# Side-chain swaps in an antibody Fv against a bacteriophage protein

The target is a bacteriophage protein, or possibly one domain of it, with this sequence: MRTTKATHAVERLKARSGNPQYAAVAMPGGLFYLVDRSGGTAEKRCEPLPLDEFVKFVDEFGPKKPRKVSKLDLAFEAQINKRKG

The binder is an antibody Fv that starts as: VH: QVQLVQSGAEVKKPGASVKVSCKASGYDFLDYSMHWVRQAPGQGLEWMGRILPLIGIAKYAPRLQDRVTMTRDTSTSTVYMELSSLRSEDTAVYYCARGNASYGMDYWGQGTTVTVSS VL: DVVMTQSPLSLPVTLGQPASISCKSSQSLDSGYGYTYLHWFQQRPGQSPRRLIYKVSNKDSGVPDRFSGSGSGTDFTLKISRVEAEDVGVYYCMQYLYGRVTFGQGTRLEIK

This is the structural model for those sequences.
């Protein structure tokens, strides 16, 4: 069964990150994982998670408060440490 | 450079608990999972579980889930693994290893020897 | 749970000769999005494991060209084209597709 909670969490992430290439992917057993397609292929950004854990993960993922600085620093090292957030 | 530094060796009696730490540096602690893998003397690798530091949620191997707890402290970039009700067969080297959902365990700690003996 | 089966479990090899290690999974490791989440690790005597190959065939930095990985679905192979003394150790395959990790039993490579 497809659930709108997973889709809504990803839409919130798209809005706060400015990256429309995030998507939720459903797996057998009611599991979901996050992908980022901005690099031309679907890069998996989390392990498959049950719905409530997936929503929590996605809501914590990516930028939380805008930091006006560090975009260059994050771009330089951020493929590894963008985190954080 | 990525480093995972684990706490020192432990000697424990049956029935006790042990808590092993793994301090991460050189990367964004919240962007990666952390796994725990153990190896009894002369044996293969046994996955114990992993924690997602971003949300503090762990998943455990079914054989161990009643005895293992994984936690993290984001302010110190440290994960912890606690194993309770120790038995002699828990004698092993315990490793932390950084996980990436796409690439598996790319960096490993130095290992922590836990010896359970009467 | 996905069972990972390695063969052989013991592999004595003459220096300079090739070695081949098989890993079979009880379920397909192909994802629905083009990648196969099968990885290989090396553990030298007295050391922590080290990742050699990720996603079937991608070598980690610093892994010699003599190592290669191949396979798909449920059948995977690690090859060493010419075994050197430093290759002594135990080799593990590992899957990480369905949220839990499982390792193969390990293959002990020794020089005879």
């Amino acid at each position: 069964m497809r659930t709108t909670k997973a889709t809504h969490a990803v839409e919130r992430l798209k809005a706060r990150s400015g990256n429309p290439q995030y998507a939720a992917v459903a797996m057998p057993g009611g599991l979901f994982y996050l992908v980022d397609r901005s690099g031309g292929t679907a890069e998996k950004r989390c392990e498959p998670l049950p719905l409530d854990e997936f929503v929590k993960f996605v809501d914590e993922f990516g930028p939380k408060k805008p930091r006006k600085v560090s975009k260059l620093d994050l771009a330089f090292e951020a493929q590894i440490n963008k985190r954080k957030g | 450079q990525v480093q995972l530094v684990q706490s020192g060796a432990e000697v424990k009696k049956p029935g006790a608990s042990v808590k092993v730490s793994c301090k991460a540096s050189g990367y964004d602690f919240l962007d990666y999972s952390m796994h725990w893998v153990r190896q009894a003397p002369g044996q293969g690798l046994e996955w114990m579980g992993r924690i997602l530091p971003l949300i503090g949620i762990a998943k455990y191997a079914p054989r161990l889930q009643d005895r293992v707890t994984m936690t993290r402290d984001t302010s110190t970039s440290t994960v912890y693994m606690e194993l309770s009700s120790l038995r002699s067969e828990d004698t092993a080297v315990y490793y932390c290893a950084r996980g990436n959902a796409s690439y598996g365990m790319d960096y490993w700690g130095q290992g922590t020897t836990v010896t359970v003996s009467s | 749970d996905v069972v990972m089966t390695q063969s052989p479990l013991s592999l004595p090899v003459t220096l300079g000769q090739p070695a081949s290690i098989s890993c079979k999974s009880s379920q397909s490791l192909d994802s629905g999005y083009g990648y196969t989440y099968l990885h290989w690790f090396q553990q030298r005597p007295g050391q922590s494991p080290r990742r050699l190959i990720y996603k079937v065939s991608n070598k980690d930095s610093g892994v010699p060209d003599r190592f290669s990985g191949s396979g798909s679905g449920t059948d995977f192979t690690l090859k060493i084209s010419r075994v050197e003394a430093e290759d002594v150790g135990v080799y593990y395959c590992m899957q990480y597709l369905y949220g839990r990790v499982t390792f193969g039993q390990g293959t002990r490579l020794e020089i005879k």

The target site spans a helix bearing E53, K56, F57 and E60, the adjoining F61, a loop from K44 to L49, and a patch formed by M27, P28 and Y33. Numbering runs sequentially along each chain, not by an antibody convention.

All structures and binding outcomes here are computed predictions, not measurements. Each variant is compared with the parent sequence, the best design up to that point.

## Heavy-chain Y103H

Y103, in CDR-H3, only grazes target E43. With histidine there, the binder is expected to bind less avidly than the parent sequence. The variant has no reliable pose, and so faint an original contact does not explain the loss.

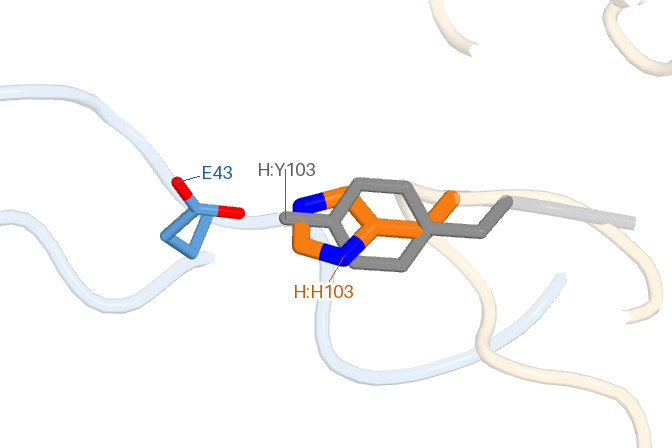
Heavy-chain Y103H near target E43, with the old side chain gray, the new one orange and target residues blue. Each close-up shows one of several predicted models, with close polar atoms joined by dashes; the description keeps to bonds found in a majority of the models.

## Heavy-chain L54H

L54, in CDR-H2, rests against target F57, E60 and F61. The swap makes predicted binding weaker. The model cannot place this variant confidently, but polar histidine is probably a poorer partner than leucine for two phenylalanines.

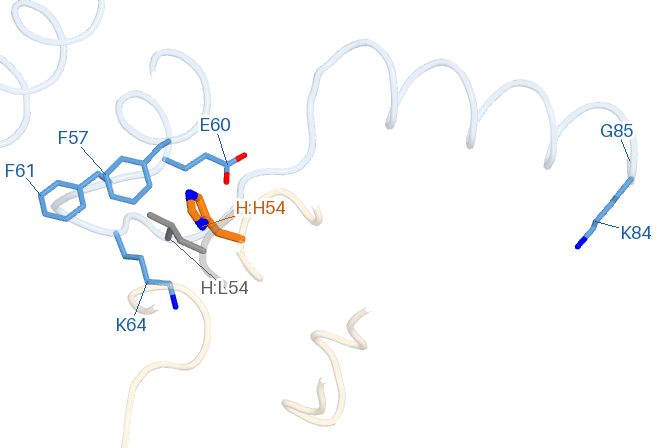
Heavy-chain L54H with target F57, E60 and F61.

## Heavy-chain S102R

S102, in CDR-H3, hydrogen-bonds to the backbone of target K44. Modelling places S102R below the parent sequence. Its contacts are uncertain; arginine's length, or its positive charge beside a lysine, may be the trouble.

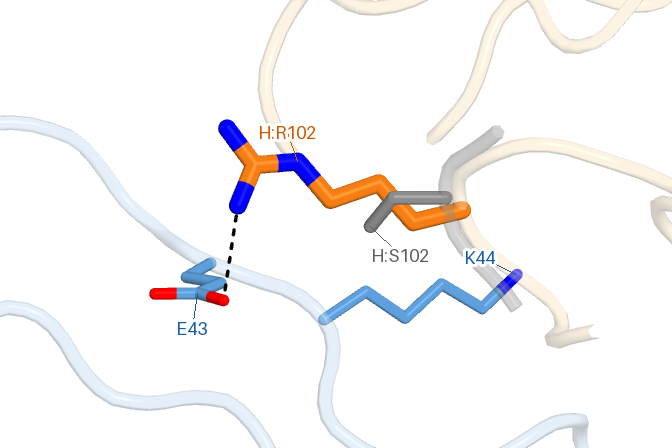
Heavy-chain S102R beside target E43 and K44.

## Heavy-chain S33R

S33, in CDR-H1, donates a hydrogen bond to target E47. Modelled against the target, S33R shows a loss in affinity. No dependable pose emerges. Arginine could in principle pair with glutamate, but it may not fit where serine does.

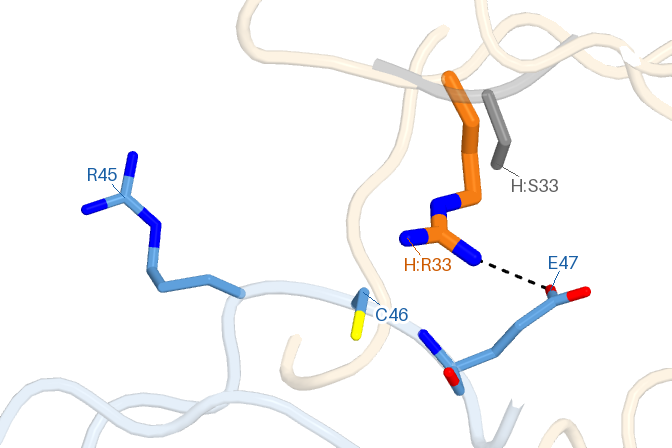
Heavy-chain S33R with target R45, C46 and E47.

## Light-chain Y37A

Y37, in CDR-L1, lies against target K44. The model suggests that Y37A leaves affinity lower than before. The new arrangement is unresolved, though alanine presumably cannot replace the surface that the ring offers the lysine.

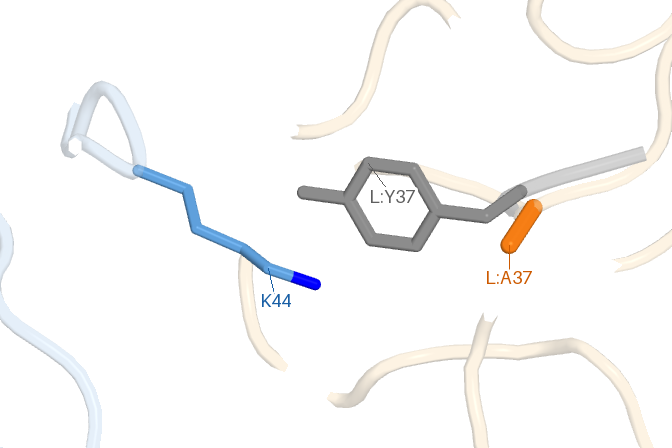
Light-chain Y37A, laid onto the parent pose, beside target K44.

## Heavy-chain I55E

I55, in CDR-H2, sits on the target helix at K56, F57 and E60. The predicted affinity of I55E trails that of the parent sequence. Without a trustworthy pose, we can only infer that glutamate sacrifices hydrophobic packing and may repel target E60.

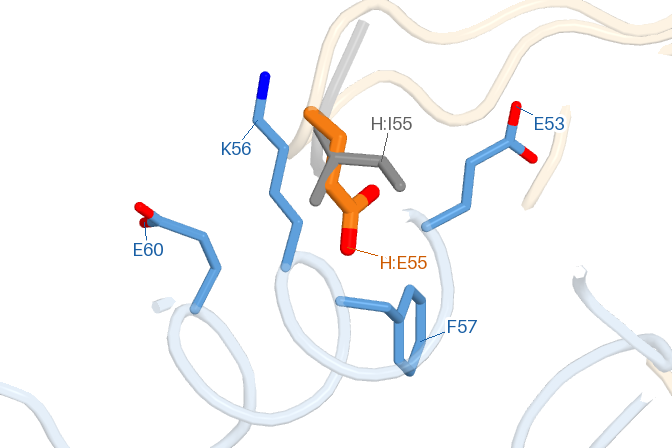
Heavy-chain I55E, laid onto the parent pose, with target E53, K56, F57 and E60.

## Heavy-chain Y103R

Here arginine replaces the tyrosine that brushes target E43. This variant is predicted to bind less avidly than the parent sequence. Its pose is too uncertain to show a salt bridge. Since histidine also loses, tyrosine may be supporting the shape of CDR-H3.

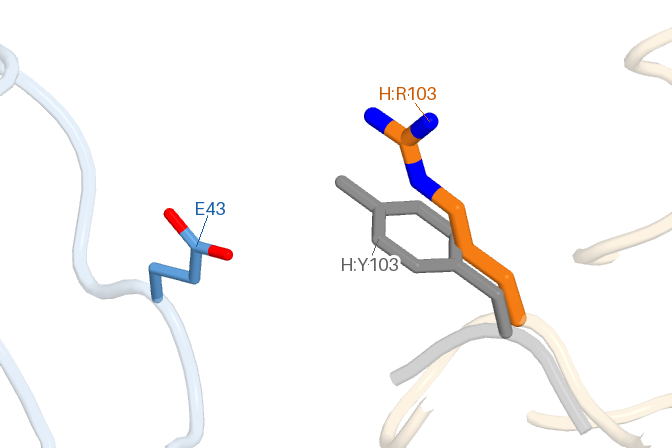
Heavy-chain Y103R, laid onto the parent pose, near target E43.

## Heavy-chain L52F

L52, in CDR-H2, meets target L49. Phenylalanine makes computed binding weaker. The model settles on no clear arrangement, but both side chains are hydrophobic, so size or shape is the likely problem.

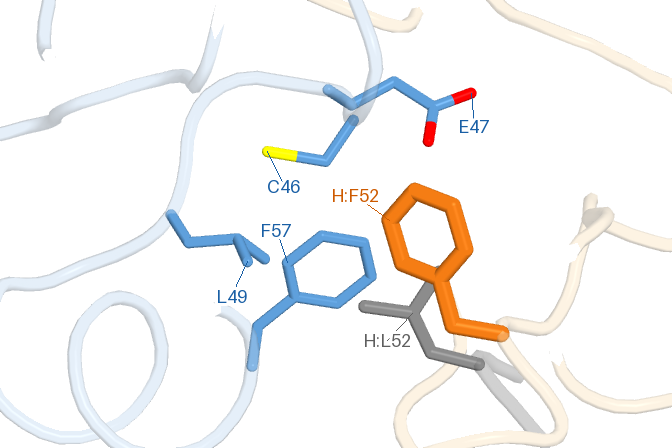
Heavy-chain L52F with target C46, E47, L49 and F57.

## Heavy-chain A101F

A101, in CDR-H3, touches target C46. The prediction places A101F above the parent sequence, and the swap is carried forward.

Phenylalanine covers both C46 and E47 of the target. The binder shifts, and heavy-chain S102 loses its hydrogen bond to the target K44 backbone. Broader packing along the loop plausibly outweighs that loss, with the ring reaching surface that a methyl group cannot.

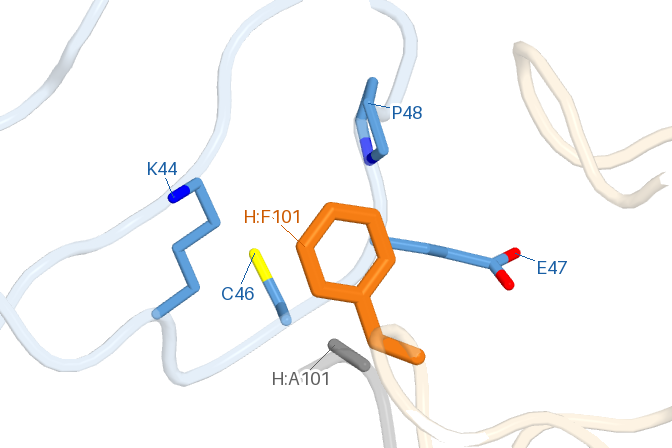
Heavy-chain A101F with target K44, C46, E47 and P48.

## Heavy-chain R50K

R50, in CDR-H2, lies against target E47 and forms a salt bridge with it. Variant R50K shows a large loss in predicted affinity. There is no firm pose to inspect. Lysine keeps the charge, so arginine's reach and flat, hydrogen-bonding guanidinium group probably matter.

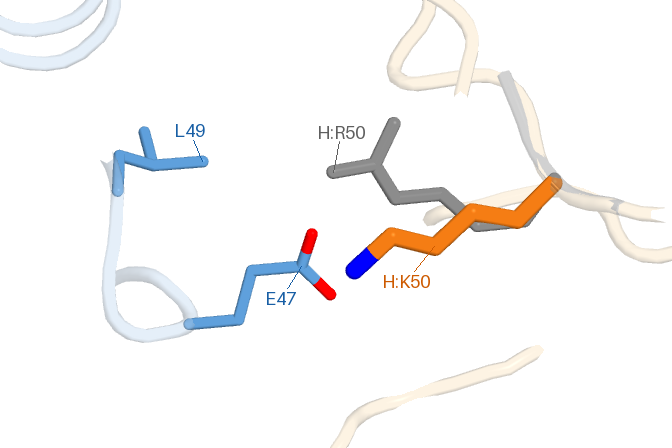
Heavy-chain R50K, laid onto the parent pose, with target E47 and L49.

## Light-chain Y35L

Y35, in CDR-L1, now leans on target K44. The model suggests that Y35L leaves affinity about where it was, so tyrosine stays. In a shifted pose, leucine merely skims target A42 and E43, while light-chain Y37 gains packing against target K44 and light-chain Y96 against target E47. These changes may cancel out.

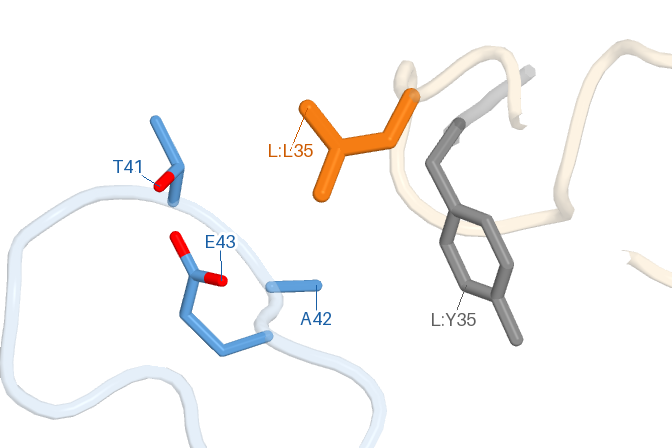
Light-chain Y35L near target T41, A42 and E43, with the parent laid onto the new pose.

## Light-chain Y98N

Y98, in CDR-L3, contacts target M27 and L31. The computed affinity conferred by Y98N falls short of the parent sequence's. The new contacts are uncertain, but small, polar asparagine seems ill suited to these hydrophobic partners.

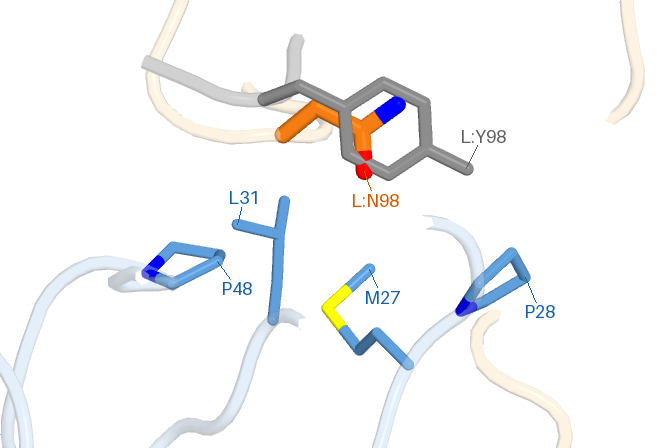
Light-chain Y98N with target M27, P28, L31 and P48.

## Heavy-chain I55W

I55 still rests on target K56, F57 and E60. The tryptophan variant is expected to bind far less avidly than the parent sequence. It finds no convincing pose. Taken with I55E, this suggests a position suited to a hydrophobic side chain of modest size.

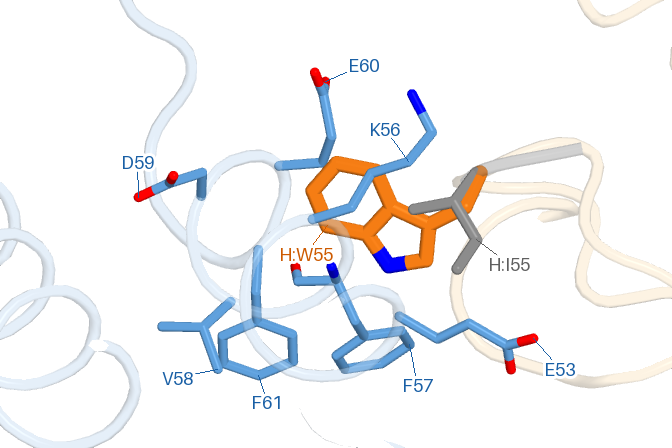
Heavy-chain I55W, laid onto the parent pose, with target residues including K56, F57 and E60.

## Heavy-chain S102Q

S102 now makes only glancing contact with target K44. Glutamine makes predicted binding stronger, and joins heavy-chain A101F in the parent sequence.

Q102 itself hardly touches that lysine either. The gains appear elsewhere: a backbone hydrogen bond between heavy-chain I55 and target K56, and packing of light-chain Y98 against target P48. The benefit therefore looks indirect. Glutamine lacks arginine's charge, but S102R is a variant of a different parent, so that comparison is loose.

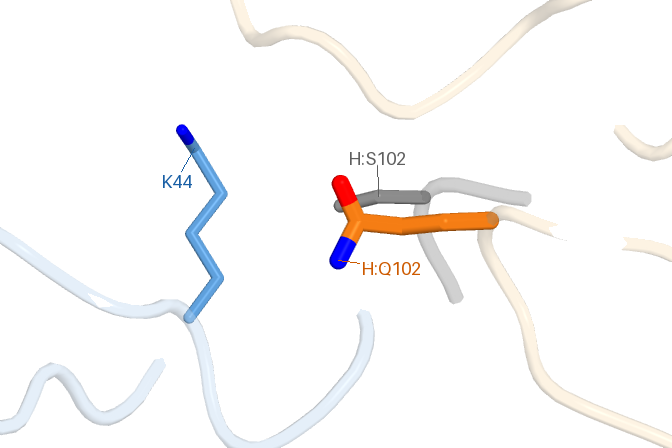
Heavy-chain S102Q beside target K44.

## Heavy-chain I57V

I57, in CDR-H2, lies against target E53. Modelling puts I57V roughly level with the parent sequence, which keeps isoleucine. The binder moves, yet valine holds the same contact, suggesting that the extra carbon contributes little.

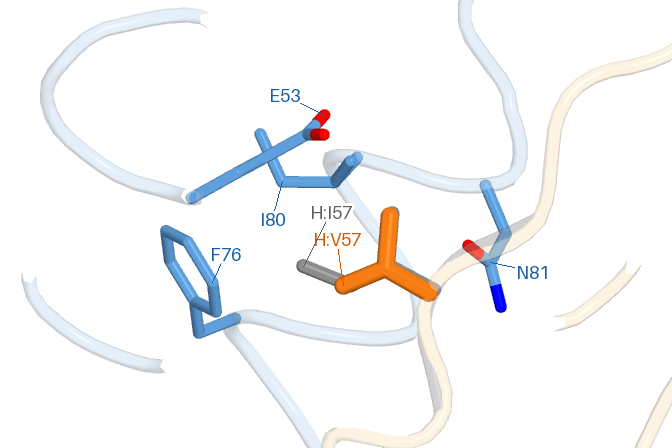
Heavy-chain I57V with target E53, F76, I80 and N81, the parent laid onto the new pose.

## Heavy-chain R50K with Q102 present

In this parent, R50 still forms its salt bridge to target E47. Modelled against the target, R50K gives a loss in affinity. Lysine keeps the bridge, and heavy-chain K59 gains one to target E53, so the contacts do not explain the drop. Again, charge alone seems insufficient.

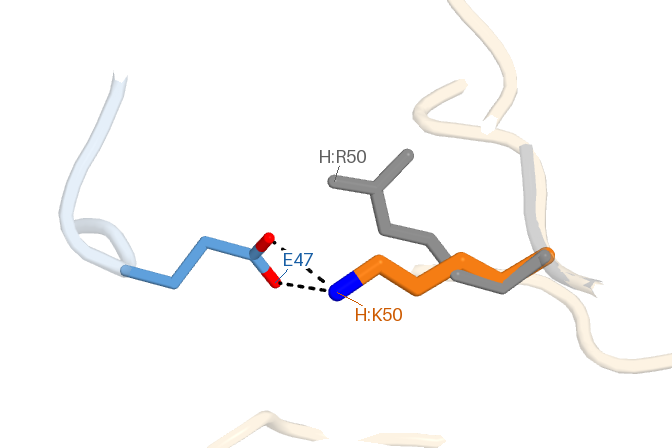
Heavy-chain R50K beside target E47, with the parent laid onto the new pose.

## Light-chain Y35L with Q102 present

Y35 now contacts target K44, E47 and P48. The model suggests that Y35L leaves affinity higher than before, and the swap is kept.

On the target, leucine retains K44 and P48, gives up E47, and picks up M27 and Y33, largely nonpolar surroundings that should suit it. Only heavy-chain S102Q separates this variant from the earlier Y35L, so leucine's benefit appears to depend on it, perhaps through how the Fv sits.

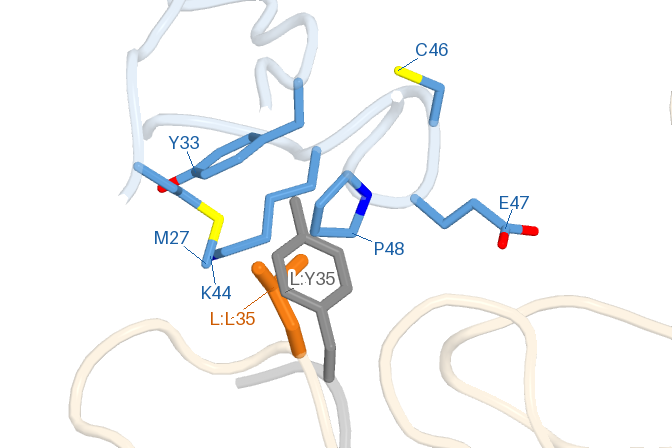
Light-chain Y35L with target M27, Y33, K44, C46, E47 and P48.

## Heavy-chain A101F and S102Q with light-chain Y35L

The best design carries these three swaps. It has a confidently modelled interface and is predicted to bind far better than the start. Its sequence is: VH: QVQLVQSGAEVKKPGASVKVSCKASGYDFLDYSMHWVRQAPGQGLEWMGRILPLIGIAKYAPRLQDRVTMTRDTSTSTVYMELSSLRSEDTAVYYCARGNFQYGMDYWGQGTTVTVSS VL: DVVMTQSPLSLPVTLGQPASISCKSSQSLDSGYGLTYLHWFQQRPGQSPRRLIYKVSNKDSGVPDRFSGSGSGTDFTLKISRVEAEDVGVYYCMQYLYGRVTFGQGTRLEIK

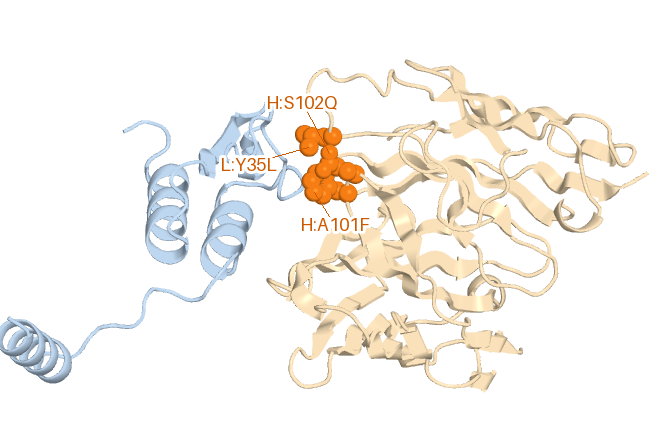
The whole final complex, with the target pale blue, the binder pale orange and side chains that differ from the start as orange spheres.

Along the target helix and neighbouring F61, the predictions favor moderately sized aliphatic residues: heavy-chain L54, I55, and isoleucine or valine at 57. Target E47 is the polar anchor, taking a salt bridge from heavy-chain R50 and hydrogen bonds from light-chain Y96 and the light-chain G99 backbone.

Over the target loop, they favor an aromatic ring at heavy-chain 101, with glutamine beside it at 102. The patch around target M27 and P48 takes nonpolar packing from light-chain Y33, Y98 and L35, although that leucine helps only with heavy-chain Q102 present.

On the heavy chain, the predictions discourage polar replacements at 54 and 55, bulky rings at 52 and 55, lysine at 50, and arginine at 33 or 102. They also favor keeping heavy-chain Y103 and light-chain Y37 and Y98, where every replacement tried lowers predicted affinity.